Changing a minibinder against chorismate lyase

The binder covers a patch of chorismate lyase, here from a Gammaproteobacteria bacterium, formed by several helices and the edge of a strand. Nonpolar side chains fill the middle of the patch, with charged residues, mostly arginines, around it. The binder has 72 residues and meets this surface with two helices and the loop between them.

Target sequence: MIKNNVKILRKLTEKRKLDRSCSSVEESLPPFLRAVLLADGTVTSLISAFMGEEIDVLTVEQSFIKMPEELSFLELEKDANAFVRKVNLIGRTTNKQYAYAESLLNPAFIEEDLFRALTNEGVGMGAVLRNKAQGSYREIINIDDTSTKIAERTYAVYLNGRPCILITEAFTIDNF

Starting binder: SQAERMMAFIMMFAEQVEGLAEAERLIEEEGLSPEELPSGSVATEERLNAKYSILDEMLDEVEAVHAEEEAQ

Computed backbone of the complex, before any changes:
Amino acid sequence: MIKNNVKILRKLTEKRKLDRSCSSVEESLPPFLRAVLLADGTVTSLISAFMGEEIDVLTVEQSFIKMPEELSFLELEKDANAFVRKVNLIGRTTNKQYAYAESLLNPAFIEEDLFRALTNEGVGMGAVLRNKAQGSYREIINIDDTSTKIAERTYAVYLNGRPCILITEAFTIDNF
Amino acid sequence: SQAERMMAFIMMFAEQVEGLAEAERLIEEEGLSPEELPSGSVATEERLNAKYSILDEMLDEVEAVHAEEEAQ
Repeated sequence: MIKNNVKILRKLTEKRKLDRSCSSVEESLPPFLRAVLLADGTVTSLISAFMGEEIDVLTVEQSFIKMPEELSFLELEKDANAFVRKVNLIGRTTNKQYAYAESLLNPAFIEEDLFRALTNEGVGMGAVLRNKAQGSYREIINIDDTSTKIAERTYAVYLNGRPCILITEAFTIDNF
Repeated sequence: SQAERMMAFIMMFAEQVEGLAEAERLIEEEGLSPEELPSGSVATEERLNAKYSILDEMLDEVEAVHAEEEAQ
């Protein structure tokens, strides 16, 4: 029952002092989009639930690159091998673009079997991490919600205590 | 219904928030490393508080939508 579930969940919010003026996410954005920006689980599942349609992960591009400059956060030196994955998150029924994601992976710190799973086309990395990477965790590095068209977040995935993947997701505000 | 979809979203989000609150406690009070946590995420106190605030807002919205759907 909706009313009973609301009552139960209100108890969670009562345990915290709430100050909506102190939010780290632009308060003019829809609250469900603000929740997606701060989510630490698979965003495709959240979007699918909210929109009522399946979400397809469509590959735009993925390939190995040579790093043009050092990125010390991922322990990638200039000219090191890295892997770039670019995808669109598309509503299967509506064909709406909900998000565009770019991922940068340091394959030197990712086990081969996991790397192949993470780079398998059409599969979301969140599901792979849940199923194949025990002890992994995520941390939001930055949220850029100043645009009127795109809300963006960047997060890192840690494997064995080491940041190995950097993901930037750009959400199309008008579709939320 | 729209209220049911909104509630499904909210339930998934709330489960994440509960996991992060426990992770924050384990790190701060018991000294666990992030790798030792049962959850798959780490958050700052500010971002965790923002999640609770957003959860409360979403609950306001689903109540409004549900009331409208019940009146039809």

Nothing here comes from experiment: all structures and binding effects are computed predictions. Each mutant is made from the best design so far and compared with it. Changes always refer to the binder.

The first mutant is S39G, in the loop, where Ser39 only grazes the target's Ser136. Predicted affinity is about the same, and the starting design stays. Gly39 grazes the target's Arg138 instead, and the binder's Val42 gains a contact with the target's Glu139. The serine side chain seems to contribute little.

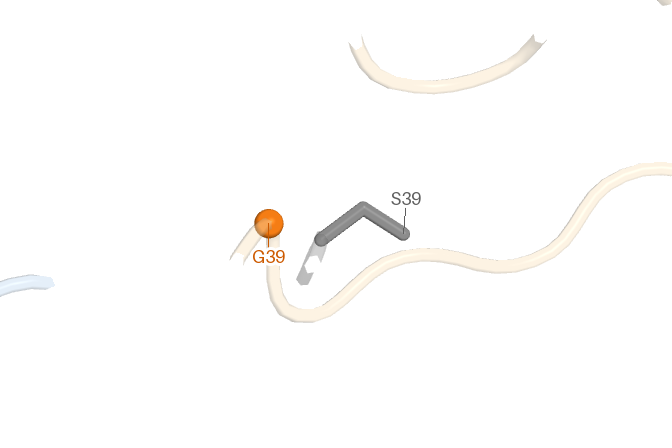
S39G, with no target residue near enough to draw; close-ups show the old side chain in gray, the new one in orange and target residues in blue. Here and below, any dashes link polar atoms that lie close in one sampled model; only those that persist from model to model count as bonds in the text.

A3L enlarges an alanine in the first helix that lightly brushes the target's Ile2. The prediction hardly moves, so Ala3 remains. Leucine does rest against Ile2, and the binder's Arg5 gains contact with the target's Phe50, but the binder's His66 loses its own contact with Ile2. The gains and the loss may cancel.

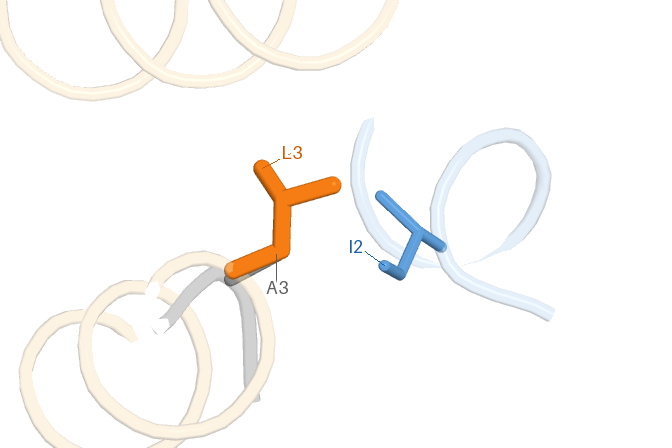
A3L beside the target's Ile2.

Next door, E4S replaces a glutamate that also just skims the target's Ile2. Predicted affinity holds level, and the change is not kept. Serine skims the same residue, suggesting that neither length nor charge matters much here.

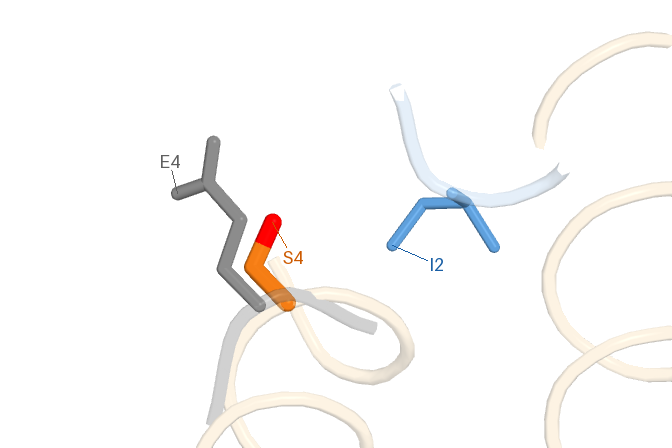
E4S beside the target's Ile2.

Q2K+M11E alters two positions in the first helix. Gln2 has no lasting contact with the target, and Met11 lies at the fringe of the target's Leu9. Predicted affinity rises, and this becomes the best design so far. Lys2 likewise makes no lasting contact, while Glu11 forms a hydrogen bond with the target's Asn5; the binder's Glu35 loses contact with the target's Asn160. A polar residue may suit this edge better than an underused methionine, but the two changes arrive together and neither can claim the gain.

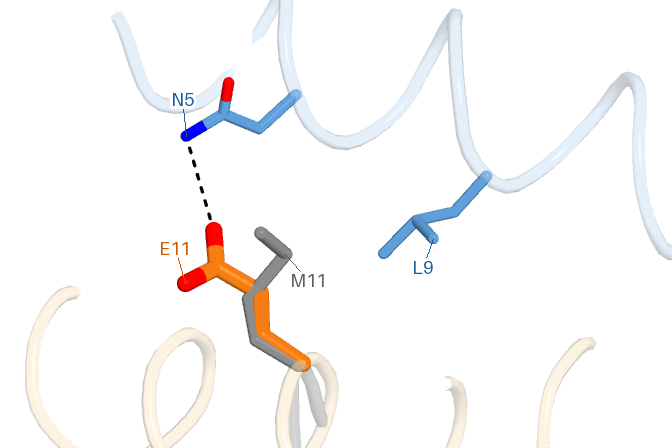
M11E with the target's Asn5 and Leu9.

L37V shortens a loop leucine that has no regular partner on the target. By the model, the mutant is more likely to bind, and Val37 is carried forward. Valine has no such partner either, so the contacts do not explain the gain. An effect on the shape of the loop is one possibility.

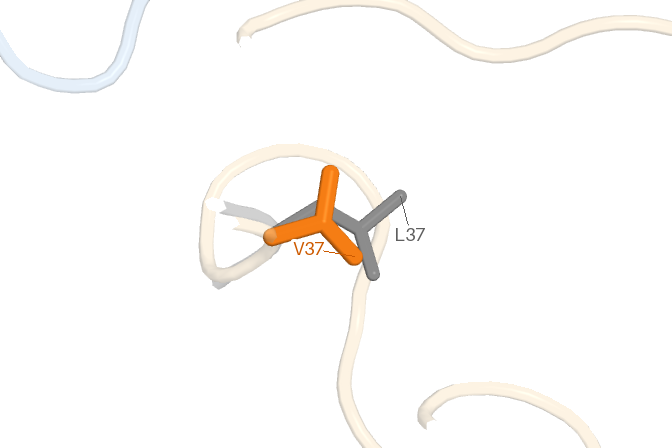
L37V, with no target residue close enough to be drawn.

In the second helix, E57W puts tryptophan in place of a glutamate that forms a salt bridge with the target's Arg34. Predicted affinity falls sharply, and Glu57 stays. The ring lies against the target's Pro31 and Arg34, but the salt bridge is gone, and the binder's Arg47 no longer leans on the target's Leu38. Added nonpolar contact is probably a poor exchange for a charge that complements the arginine.

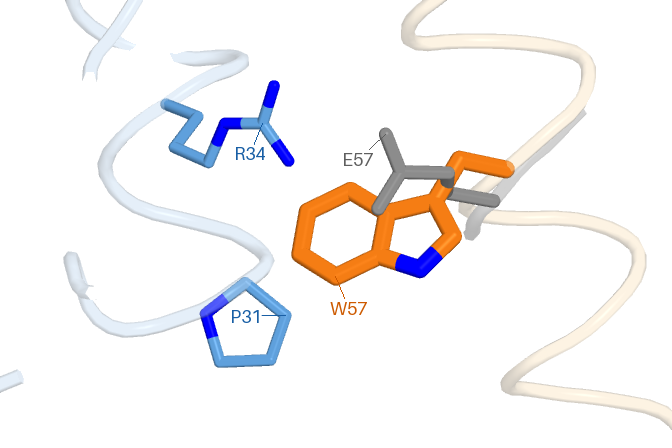
E57W with the target's Pro31 and Arg34.

M7L+E61M changes one residue in each helix. Met7 rests against the target's Ile2 and Asn5, and Glu61 against its Pro31. The mutant comes out far behind in the prediction and is dropped. Leu7 keeps the same partners, and Met61 reaches the target's Phe32 as well as Pro31. Elsewhere, the binder's Glu35 regains the target's Asn160, but its Glu11 loses the bond to Asn5 and its Arg47 the contact with Leu38. Branched leucine may fit less easily than flexible methionine, or methionine may suit position 61 poorly; the pair cannot tell us which.

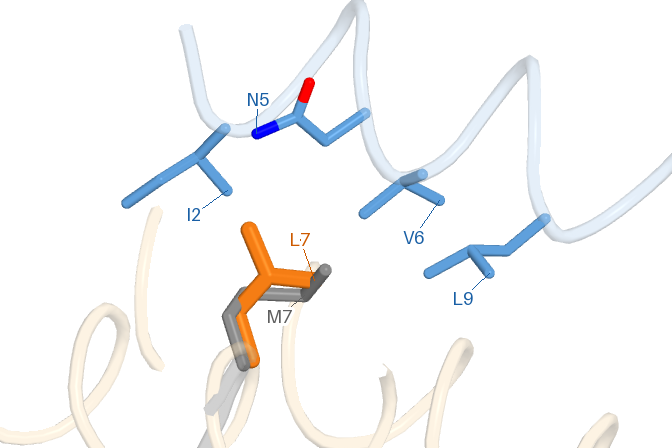
M7L among the target's Ile2, Asn5, Val6 and Leu9.

K51Q removes a positive charge from the second helix. Lys51 lies against the target's Leu38, hydrogen-bonds to its backbone and forms a salt bridge with the target's Asp40. Predicted affinity is higher, making this the best design so far. Gln51 keeps both interactions with Leu38 and gives up the salt bridge. The binder's Ser41 gains a hydrogen bond to the backbone of the target's Arg138, and the binder's Arg47 trades a bond to the backbone of Ile140 for one to that of Leu38. A neutral amide may be easier to bury here than a charge, and may let neighboring polar groups settle better.

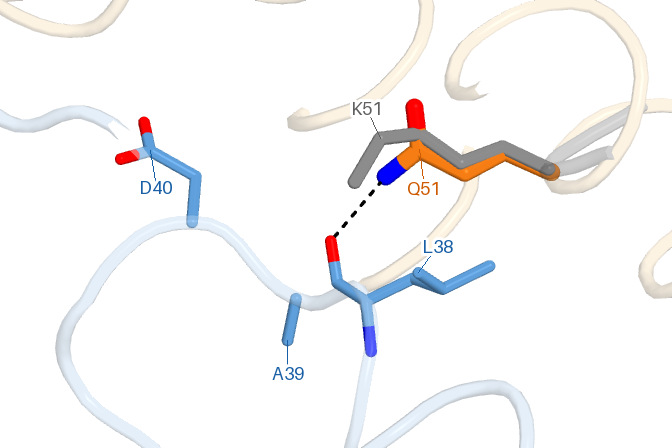
K51Q with the target's Leu38, Ala39 and Asp40.

E18F+E45Y swaps two glutamates for aromatic residues. Glu18, in the first helix, sits against the target's Leu12, while Glu45, in the second, only brushes its Arg16. The model makes this mutant much less likely to bind, so both glutamates remain. Tyr45 meets the target's Leu18, but Phe18 finds no stable partner. The binder's Phe13 and Gln16 gain contacts, whereas its loop residues Pro34 and Glu35 lose the target's Tyr137, and Glu35 also loses Gly135. The binder may sit differently, and removing negative charge near an arginine-rich surface could hurt too, though neither change is tested alone.

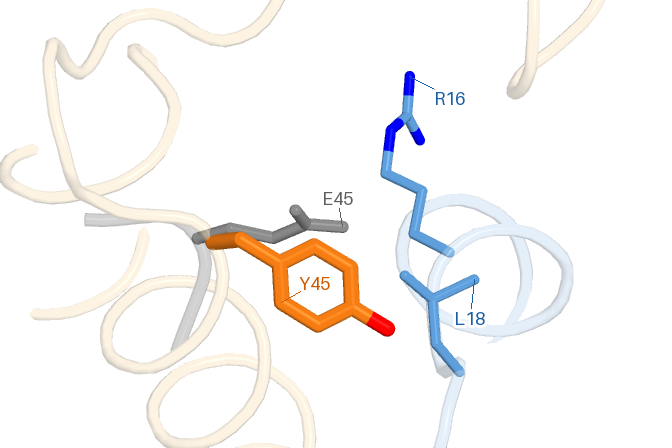
E45Y with the target's Arg16 and Leu18.

E11D shortens the glutamate that hydrogen-bonds to the target's Asn5 while keeping its charge. The mutant comes out level in the prediction, and Glu11 is retained. Aspartate loses the bond and merely grazes the target's Leu9. That bond therefore seems dispensable, which makes it a doubtful explanation for the earlier gain from Q2K+M11E.

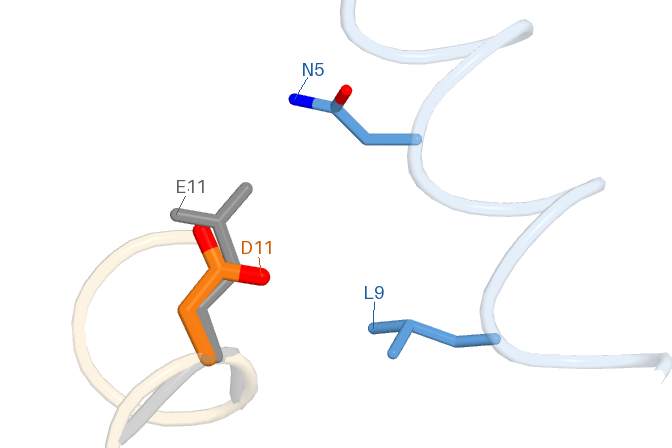
E11D with the target's Asn5 and Leu9.

S41Q+L59W enlarges two interface residues. In the loop, Ser41 touches and hydrogen-bonds to the target's Asp40 and Arg138. In the second helix, Leu59 nestles among the target's Val6, Leu9 and Arg10. Predicted affinity is lower, and the pair is set aside. Gln41 still touches both partners and bonds to the backbone of Asp40, but loses the bond to Arg138. Trp59 holds none of leucine's contacts, and the binder's Met7 and Glu11 lose their hold on the target's first helix. Tryptophan may be too large for this spot, although Gln41 could share the blame.

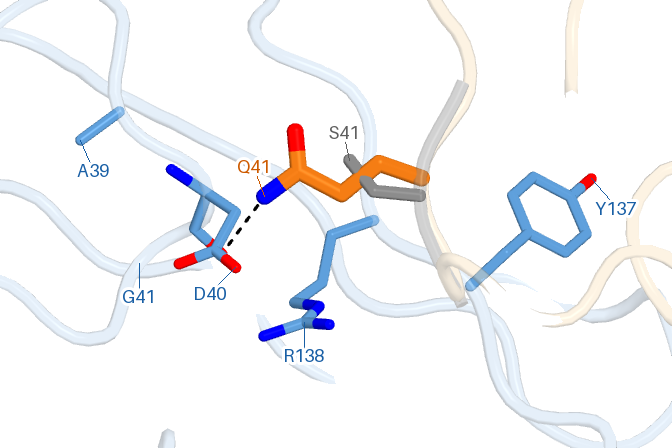
S41Q with the target's Ala39, Asp40, Gly41, Tyr137 and Arg138.

R47Q+E61A removes two charges from the second helix. Arg47 hydrogen-bonds to the backbone of the target's Leu38 and Ala39 and lies against its Leu38 and Ile140; Glu61 touches its Pro31. Predicted affinity is essentially unchanged, and neither change is adopted. Gln47 keeps only the contact with Leu38, Ala61 just brushes the target's Phe32, and the binder's Glu35 and Ser41 lose some interactions. Unless the two changes offset each other, both original side chains matter less than their contacts suggest. Losing Glu61 is thus unlikely to be the whole reason M7L+E61M fares badly.

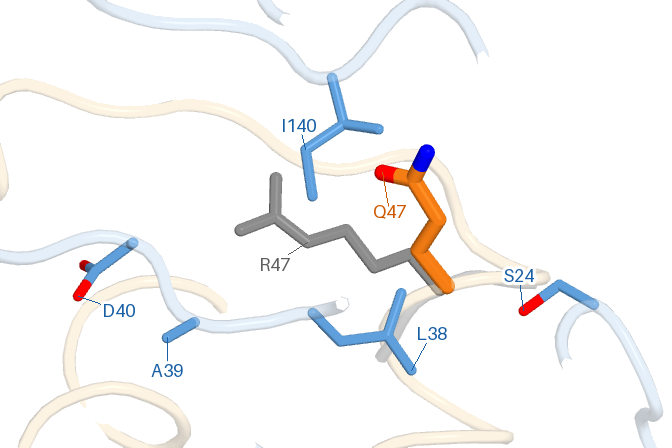
R47Q with the target's Ser24, Leu38, Ala39, Asp40 and Ile140.

A8S adds a hydroxyl to an alanine in the first helix that sits just within reach of the target's Ala49. There is no real shift in predicted affinity, so Ala8 stays. Serine makes the same faint contact, and either small residue appears acceptable.

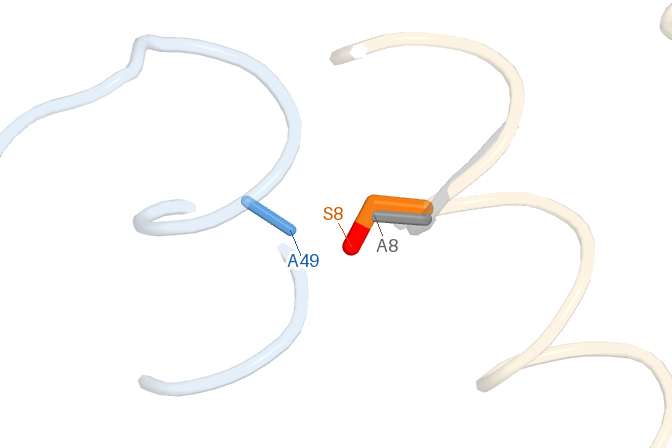
A8S beside the target's Ala49.

S39Y returns to the loop, where the backbone of Ser39 now hydrogen-bonds to the target's Arg138. By the model, the mutant is about as likely to bind, and serine is kept. Tyr39 makes no persistent contact, while the binder's Glu35 loses the target's Gly135 and its Ser41 no longer rests against Arg138. With glycine and tyrosine both tolerated, this side chain probably has little role in recognition.

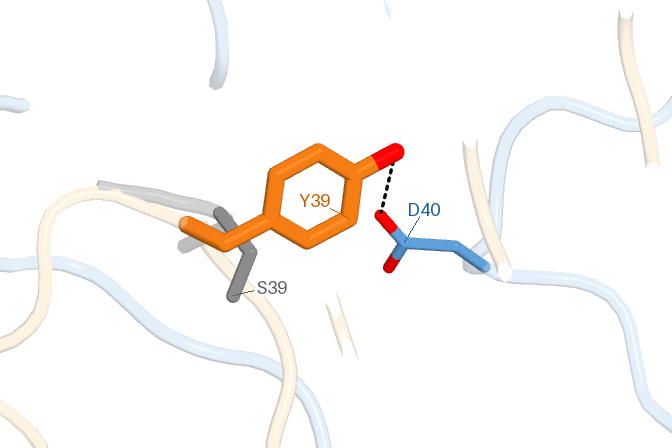
S39Y near the target's Asp40.

F9L+I10L changes neighbors in the first helix. Phe9 fits among the target's Phe32, Ala35, Val36, Leu46 and Phe50, and Ile10 also touches Phe32. Predicted affinity falls steeply, and the mutant is discarded. Leu10 keeps its partner, but the leucine at position 9 no longer reaches Ala35 or Val36. The binder's Ile54 gains contact with the target's Leu38, while its Glu35, Ser41 and Arg47 each lose an interaction. An underfilled hydrophobic pocket is the likeliest reason, though a contribution from I10L cannot be excluded.

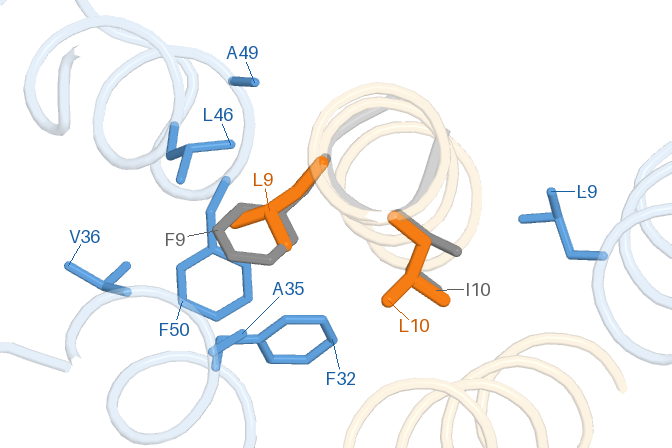
F9L+I10L with the target's Leu9, Phe32, Ala35, Val36, Leu46, Ala49 and Phe50.

The best design overall carries Q2K+M11E+L37V+K51Q. Its predicted affinity is much higher than that of the starting binder, and the model is confident in its interface.

Final binder: SKAERMMAFIEMFAEQVEGLAEAERLIEEEGLSPEEVPSGSVATEERLNAQYSILDEMLDEVEAVHAEEEAQ

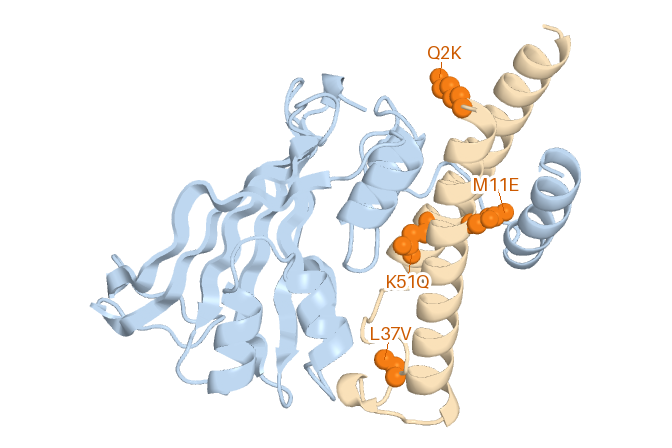
The final complex, with the target in pale blue, the binder in pale orange and the side chains that differ from the start as orange spheres.

For this target, the predictions favor a well-filled nonpolar center. The binder's Phe9 occupies the pocket between the target's Phe32 and Phe50, supported by the binder's Met6, Ile10, Met12, Phe13, Ile54 and Met58. Its Met7 and medium-sized Leu59 cover the target's first helix. Evidence for these positions comes from paired changes or from contacts alone.

Around that center, the predictions favor acidic side chains facing the target's arginines: Glu57 at Arg34 has the clearest support, while Asp56, Asp60 and Glu63 pair with Arg10 but are untested. At binder position 51, neutral glutamine is preferred to lysine beside the target's Leu38. The binder's loop, with valine preferred at 37, holds the target's Arg138 through backbone hydrogen bonds from Gly40 and Val42. Binder positions 3, 4, 8 and 39 tolerate the alternatives tried. The changes to avoid, by these predictions, are trading Glu57 or the Glu18 and Glu45 pair for aromatic rings, and the combinations that shrink Phe9, enlarge Leu59 or replace Met7.